User: The target is a pyruvate carboxyltransferase domain-containing protein from Bacillales.

Target sequence: MNKLWLEDTTLREGEQSPGVSFNLEEKVQIAKYLDSVGVTAIEVGTPAMGGPETEAISAILNAGISARLIGWNRGRKSDLEASFACGLNSVHIGLPASDHHLQNKFEKSREWVVETMQELVQYAKSQGAWVSVSAEDSGRAEEDFLVHYAKAAKEAGADRMRCSDTIGILTPFKAHDLFRKISIESGLPIMAHMHNDFGLATANTLAAVKGGATHVHFTVNGLGERAGLAPIDEVLLGLIKHNQIDLNVNLSLLKELSEYVSVASGRPISKNKAVTGDAMFAHESGIHVDGVLKIPEAFEPYPPELVGGERKIVIGKHSGSNAILYILHKHNVNAQRDELEKVVEQVRYKAVTSKQEITDEEVISIYEEYKQVRLT

Starting minibinder: GLSPAERYRERFRAGWPELSKEEREAALLIVRHGRTKEAFFDFMARRQEAGRGDSSAAELLADARRFLR

This is the structural model for those sequences.
């Protein structure tokens, strides 16, 4: 019975990564992947930008996507009008909540932002829309003000409030407590939107849900401003495995989705990235390789196929004869373990010298060279 | 018709299922080396024009590494 609102913002927040720009066809393909994963909603862009942005939003609207499609809007009626003109009937309104932003960027009072938010919510509701509002920079906003803002949003008819940790400064304990307070005292559904400036975005998202958040925001590969947002793969796995929430999602698409977005965005996936990095199911050391080949769950937190990944045996400095024998037999090279002592030694020297993985072909070549020397 | 590069671009736009596993690995390798998806399309087109379109998976990845040099 534990149902969360799973919302991806790759096409809006993710595109705010410097140098990232998706073309229309890529946006449609990403939306289709996200729909196949089973996300609840997709934040598809900013209609007020016009031109290519609204063309892409129109294409997504016509792609047969079952997820809810949400347009992002500044706190302006004309932005909302642009969202409705594109055919969106679900809108998000971005407004500041911290004194830092209100005083220094907008030169406006807290009272102004609440009144502006309520007027825009009421307008959008009068148009029949589903309406989300943000408290941008919530990590630096006063908690009592956030509660007041959430109550005012509910009074105006907002369907949800997004609490955005805009500069990624929350910790999991603070996120838990903040979201508990706002959720309990306002009674409004609260979304966690967590930036990764200190590497805490995923943990803060899981903690916010534990505290009472019912909506979560994420991007493919963690794309977003600066250090990005909580990555979809980490959030989904974390919610299922650690928060123990039953989600109706297709995790087996996660690796493929991450790879597509990596190529489309030009942003490589770090080899050691959690869940979707190439090292996630790669095993090199002799103890781990022997164990994994016999009993995979001894050294893997879940099977690689759960997330569309693949186990890999890596040959390098820490490889023993079992790993080398495995590679040789995989390529139909008839070798026995007792003839590999010198081969292991040569592989280790080459790995240290080159500072790279030893390819299967290089392993075979070393074996054949050693075999030929023995026969002469 | 479409040029070889335009054909690979069109296949990428249709999604990952239109690319083989080896073609996907080559694209990821190229992006990992700081190059663009357009470099991948150019690489694939050059291979096809050179008559190497039927080469093995190992040859595809070896060719990609040479292209990145």
């Amino acid at each position: 019975m534990n149902k969360l609102w799973l919302e991806d913002t790759t096409l809006r927040e993710g595109e705010q990564s410097p140098g990232v720009s998706f073309n229309l066809e890529e946006k449609v393909q990403i939306a289709k992947y996200l729909d196949s994963v089973g996300v609840t909603a997709i934040e598809v862009g900013t209609p007020a930008m016009g031109g290519p942005e609204t063309e892409a939003i129109s294409a997504i609207l016509n792609a047969g996507i079952s997820a809810r499609l949400i347009g992002w809007n500044r706190g302006r009626k004309s932005d909302l009008e642009a969202s409705f003109a594109c055919g969106l009937n679900s809108v998000h309104i971005g407004l500041p909540a911290s004194d830092h932003h209100l005083q220094n960027k907008f030169e406006k009072s807290r009272e102004w932002v609440v009144e502006t938010m309520q007027e825009l919510v009421q307008y959008a509701k009068s148009q029949g829309a589903w309406v989300s509002v943000s408290a941008e920079d919530s990590g630096r906003a006063e908690e009592d003000f956030l509660v007041h803002y959430a109550k005012a949003a509910k009074e105006a008819g907002a369907d949800r409030m997004r609490c955005s940790d805009t500069i990624g400064i929350l910790t999991p304990f603070k996120a838990h407590d903040l979201f508990r307070k706002i959720s309990i005292e306002s009674g409004l559904p609260i979304m966690a939107h967590m930036h990764n400036d200190f590497g805490l975005a995923t943990a803060n998202t899981l903690a916010a849900v534990k505290g009472g958040a019912t909506h979560v925001h994420f991007t493919v590969n963690g794309l977003g401003e600066r250090a990005g947002l909580a990555p979809i793969d980490e959030v989904l796995l974390g919610l299922i495995k650690h928060n123990q929430i039953d989600l109706n999602v297709n995790l087996s698409l996660l690796k493929e989705l991450s790879e597509y977005v990596s190529v489309a965005s030009g942003r490589p996936i770090s080899k050691n990235k959690a869940v979707t990095g190439d090292a996630m199911f790669a095993h090199e050391s002799g103890i781990h390789v022997d164990g994994v080949l016999k009993i995979p769950e001894a050294f893997e937190p879940y099977p690689p196929e759960l997330v569309g990944g693949e186990r890999k045996i890596v040959i390098g400095k820490h490889s023993g004869s079992n790993a080398i024998l495995y590679i040789l037999h995989k390529h139909n090279v008839n070798a026995q373990r007792d003839e590999l002592e010198k081969v292991v030694e040569q592989v280790r020297y080459k790995a240290v010298t080159s500072k790279q993985e030893i390819t299967d072909e290089e392993v075979i070549s070393i074996y054949e060279e050693y075999k030929q020397v023995r026969l002469t | 018709g479409l040029s070889p590069a335009e054909r690979y671009r069109e296949r990428f736009r249709a999604g990952w299922p239109e690319l083989s596993k080896e073609e996907r690995e080559a694209a990821l390798l190229i992006v990992r080396h700081g190059r663009t998806k357009e470099a991948f399309f150019d690489f694939m087109a050059r291979r096809q024009e050179a008559g190497r379109g039927d080469s093995s998976a190992a040859e595809l990845l070896a060719d990609a590494r040479r292209f990145l040099r």

Expert: All structures here are computed, and every change in binding reflects a prediction model's view of the interface rather than a measurement.

User: What does F12->Y do in the binder's first helix?

Expert: F12 rests against the target's E26, Y260, V263 and A264. With tyrosine, the design is predicted to bind more tightly and becomes the current lead. Y12 keeps to E26 and Y260 and hydrogen bonds to E26, while the binder's W16 backbone gains a hydrogen bond to target Q29. The added hydroxyl probably suits a spot where an acid borders a hydrophobic patch.

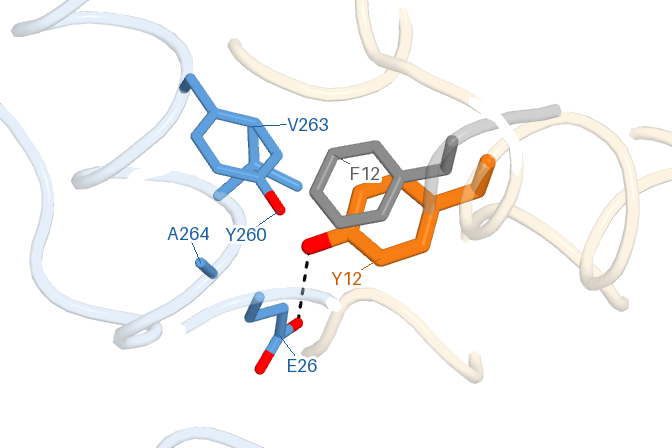
F12->Y near target E26, Y260, V263 and A264, with the old side chain gray, the new one orange and target residues blue. These views use one predicted model apiece and draw its polar contacts as dashes; a bond that most other predictions lack is treated as absent in the text.

User: And L19->F, in the binder's loop?

Expert: L19 has no stable contact with the target. Predicted binding is essentially unchanged, so the current lead stays. F19 finds no partner either, which may explain the tolerance, although some nearby contacts drop away, including binder W16's bond to target Q29.

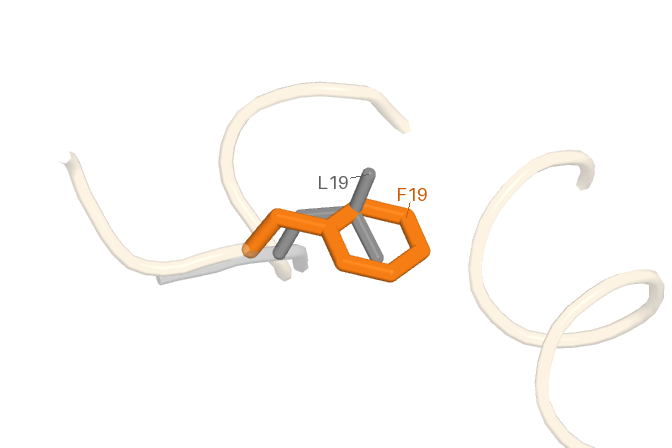
L19->F, with no target residue near enough to draw.

User: How about I30->F in the second helix?

Expert: I30 also lacks a steady partner on the target. This variant is less likely to bind, by the model, and is dropped. F30 stays off the interface; binder R32 gains a hydrogen bond to the target's I269 backbone, and W16 loses its bond to target Q29. That same loss was tolerated with L19->F, so the contacts offer no clear explanation.

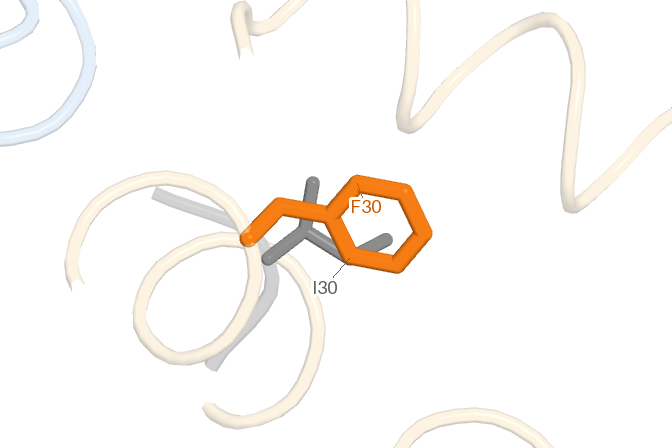
I30->F, with no target residue within drawing range.

User: What if Y12->F, W16->F and L28->R come together?

Expert: Y12 bonds to target E26 and touches Y260. W16 lies across the target's E256, E259, Y260 and V263, besides its backbone bond to Q29, and L28 meets E259 and V263. The combination is predicted to bind far more weakly and is discarded. The model cannot place it reliably. Losing the hydroxyl, shrinking the tryptophan and putting a charge beside target V263 could all contribute.

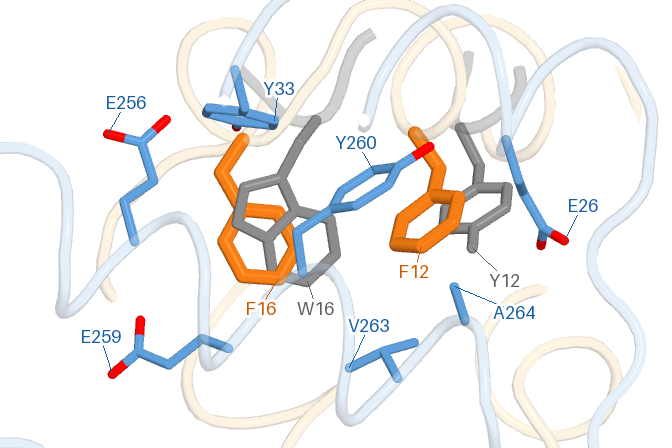
W16->F and Y12->F, with target E26, Y33, E256, E259, Y260, V263 and A264.

User: What about P17->H in the loop, with M44->L and Q48->E in the third helix?

Expert: P17 only grazes the target's Y33 and E256, and the other two make no lasting contact. By the model, this design is more likely to bind, and all three mutations enter the current lead. H17 leans against target E256 and hydrogen bonds to it, L44 and E48 remain off the interface, and W16 lets go of target E259. A donor beside an acid is a plausible reason, but the histidine's share isn't isolated.

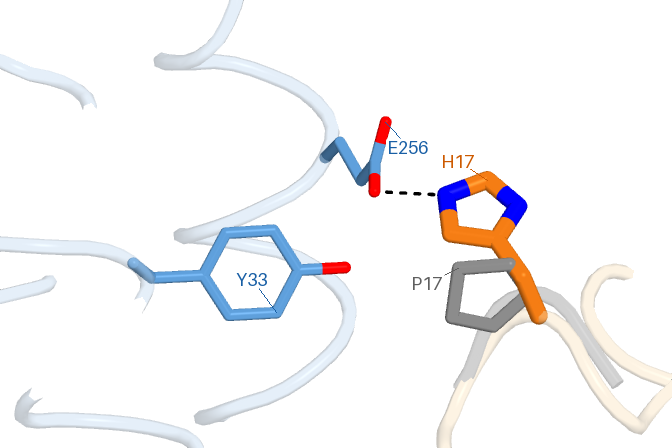
P17->H beside target Y33 and E256.

User: How does K21->M fare?

Expert: K21, in the binder's second helix, forms a salt bridge with E310 in a target loop. The mutant is predicted to bind much more weakly, so lysine stays. M21 holds no steady contact. Binder H17 also loses target E256, and W16 loses Q29 while regaining E259. Methionine has similar length but no charge, suggesting that the charge pair helps seat the neighbouring binder loop.

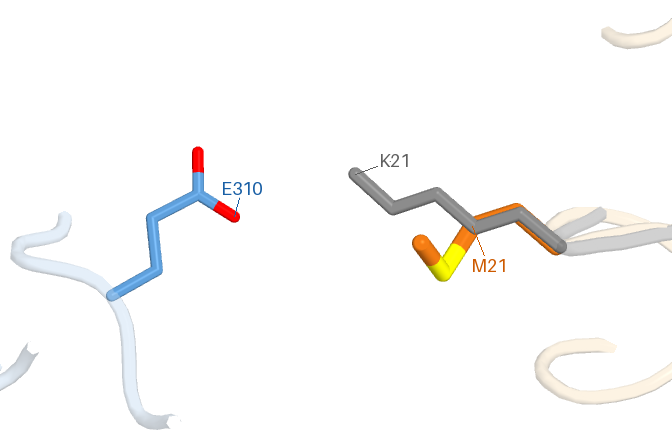
K21->M and target E310.

User: And W16->I together with K21->Y?

Expert: W16 covers the target's E256, Y260 and V263 and bonds to Q29, while K21 pairs with E310. This variant is far less likely to bind, by the model, and is set aside. No dependable bound structure emerges. Losing the lysine's charge could suffice, judging from K21->M, so the cost of the smaller isoleucine is uncertain.

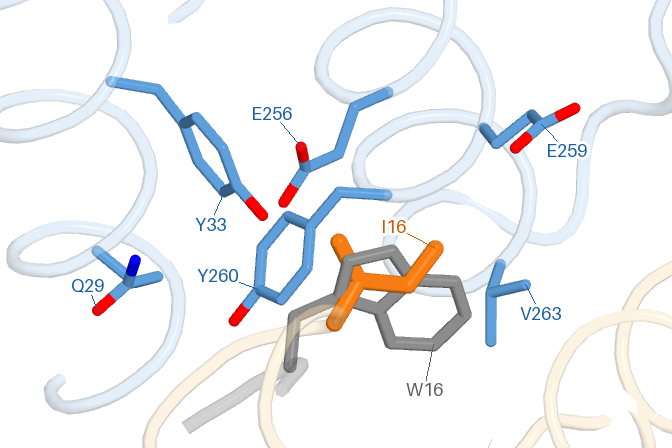
W16->I among target Q29, Y33, E256, E259, Y260 and V263.

User: What happens with G15->A in the binder's loop?

Expert: G15 just brushes target Q29. Alanine is predicted to make the design bind far more weakly, and glycine is kept. A15 brushes Q29 too, so contacts don't account for it. Glycine may permit a backbone turn, just before W16, that alanine would strain.

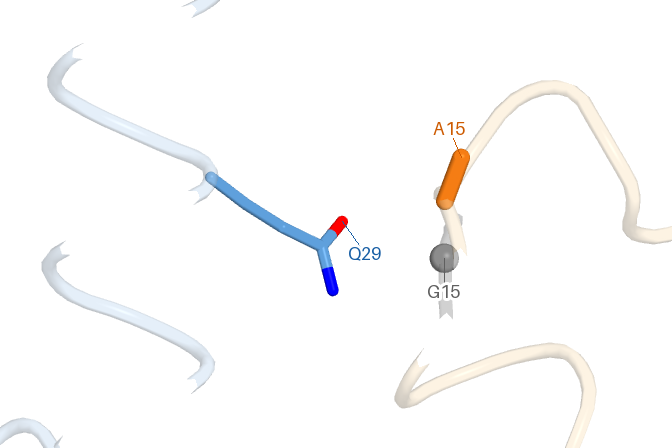
G15->A next to target Q29.

User: What does H17->Y do?

Expert: H17 touches target E256 and hydrogen bonds to it. The tyrosine version is predicted to bind more weakly, leaving the current lead in place. Y17 makes the same contacts, so the cause is unclear, but a hydrogen bond to E256 doesn't seem to be the whole requirement.

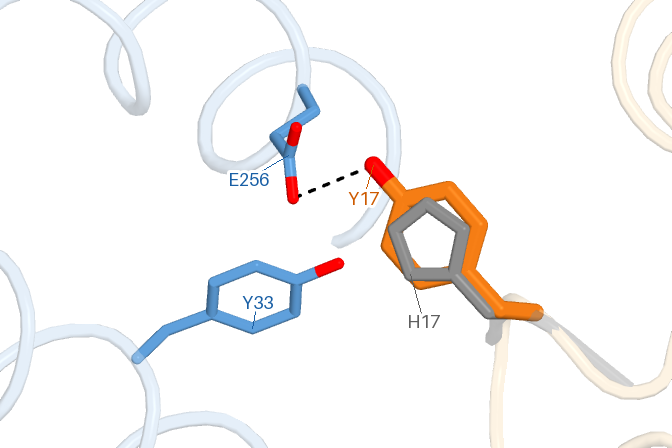
H17->Y with target Y33 and E256.

User: How about A14->R in the first helix and E22->A in the second?

Expert: A14 has only a glancing contact with target Q29, and E22 has no steady one. Together the mutations make the design more likely to bind, by the model, and both join the current lead. The contacts are unchanged and don't explain the gain. Both make the binder more positive, which might suit this glutamate-rich surface, but neither is tested alone.

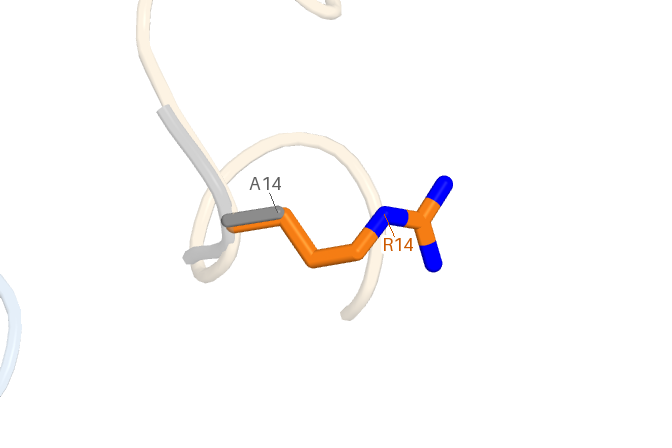
A14->R, with no target residue close enough to show.

User: And K37->R in the third helix?

Expert: K37 forms a salt bridge with target E26 and a hydrogen bond to the target's A264 backbone. With arginine, the design is predicted to bind more weakly, so the mutation isn't kept. R37 preserves both interactions and also reaches target V263. No lost contact explains the drop; perhaps the broader head group fits less comfortably.

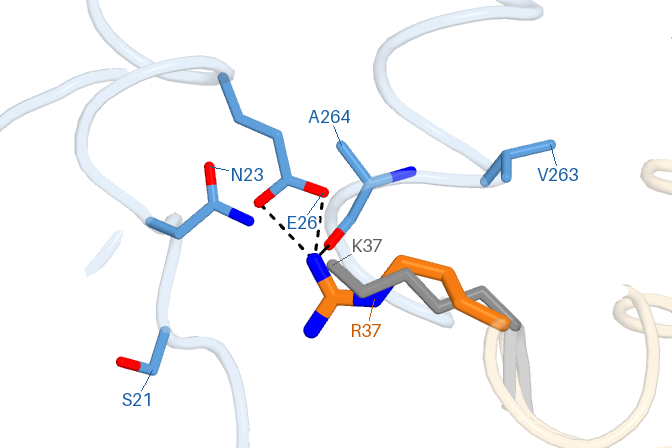
K37->R amid target S21, N23, E26, V263 and A264.

User: What about R13->K with K37->L?

Expert: R13, in the binder's first helix, lies against target E25 and bonds through its backbone to Q29; K37 holds E26 and A264. The model makes this variant less likely to bind, and the current lead stands. K13 keeps E25 but loses Q29, and L37 trades its polar interactions for a touch on target V263. Leucine cannot pair with an acid, a likely cost, though either mutation could be responsible.

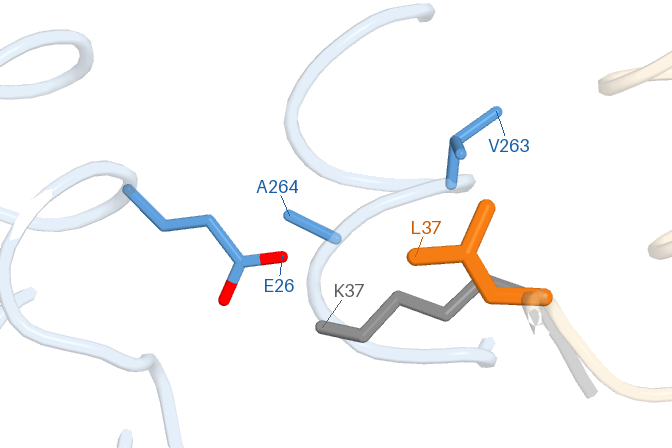
K37->L near target E26, V263 and A264.

User: What does V31->P do in the second helix?

Expert: V31 nestles against the target's V263, G266 and P268, where a helix gives way to a loop. The proline variant is predicted to bind far more weakly and is not carried forward. Its position on the target is uncertain. Proline lacks a backbone NH and probably distorts the helix that also presents binder L28 and R32.

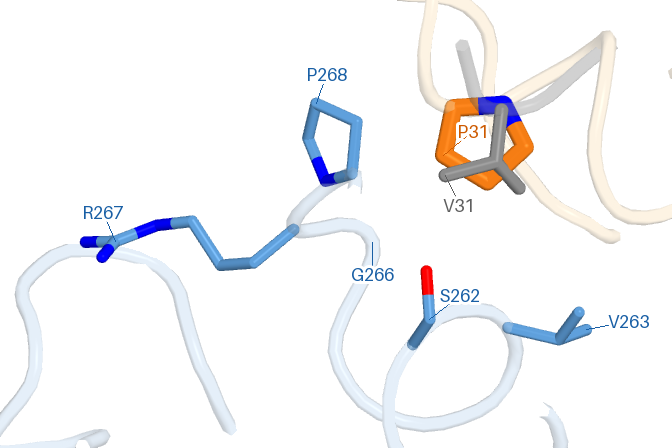
V31->P by target S262, V263, G266, R267 and P268.

User: Which design comes out best overall?

Expert: The one carrying F12->Y, A14->R, P17->H, E22->A, M44->L and Q48->E. It is predicted to bind far more tightly than the start, with a confidently modelled interface.

Its sequence: GLSPAERYRERYRRGWHELSKAEREAALLIVRHGRTKEAFFDFLARREEAGRGDSSAAELLADARRFLR

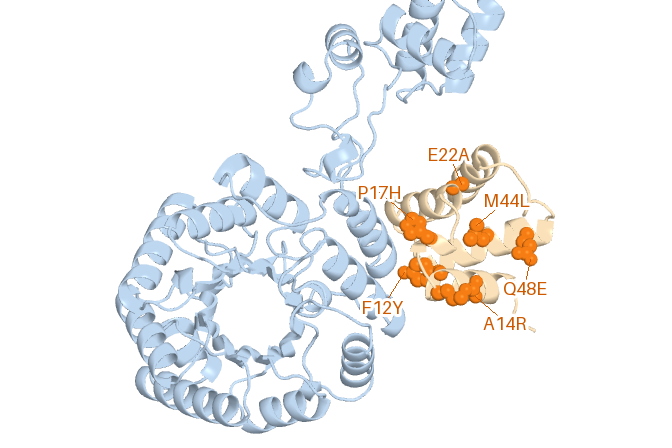
The final complex, with the target pale blue, the binder pale orange and side chains that differ from the start as orange spheres.

User: So what does this target want from a binder?

Expert: The predictions favor hydrophobic cover around the target's Y260, V263 and P268, supplied by binder Y12, W16, A27, L28 and V31. Around that, they favor donors and positive charges facing the target's acids: binder Y12 and K37 at E26, H17 at E256, K21 at E310 and R32 at D278. The evidence is most direct for tyrosine at 12, glycine at 15, histidine over tyrosine at 17, and lysine at 21 and 37. Tryptophan at 16 and leucine at 28 are changed only in combinations, and A27 and R32 are never varied.

The predictions argue against removing the charge at binder position 21, adding a side chain at 15, phenylalanine at 30 and proline at 31. Even swaps that preserve contacts, such as H17->Y and K37->R, can weaken predicted binding.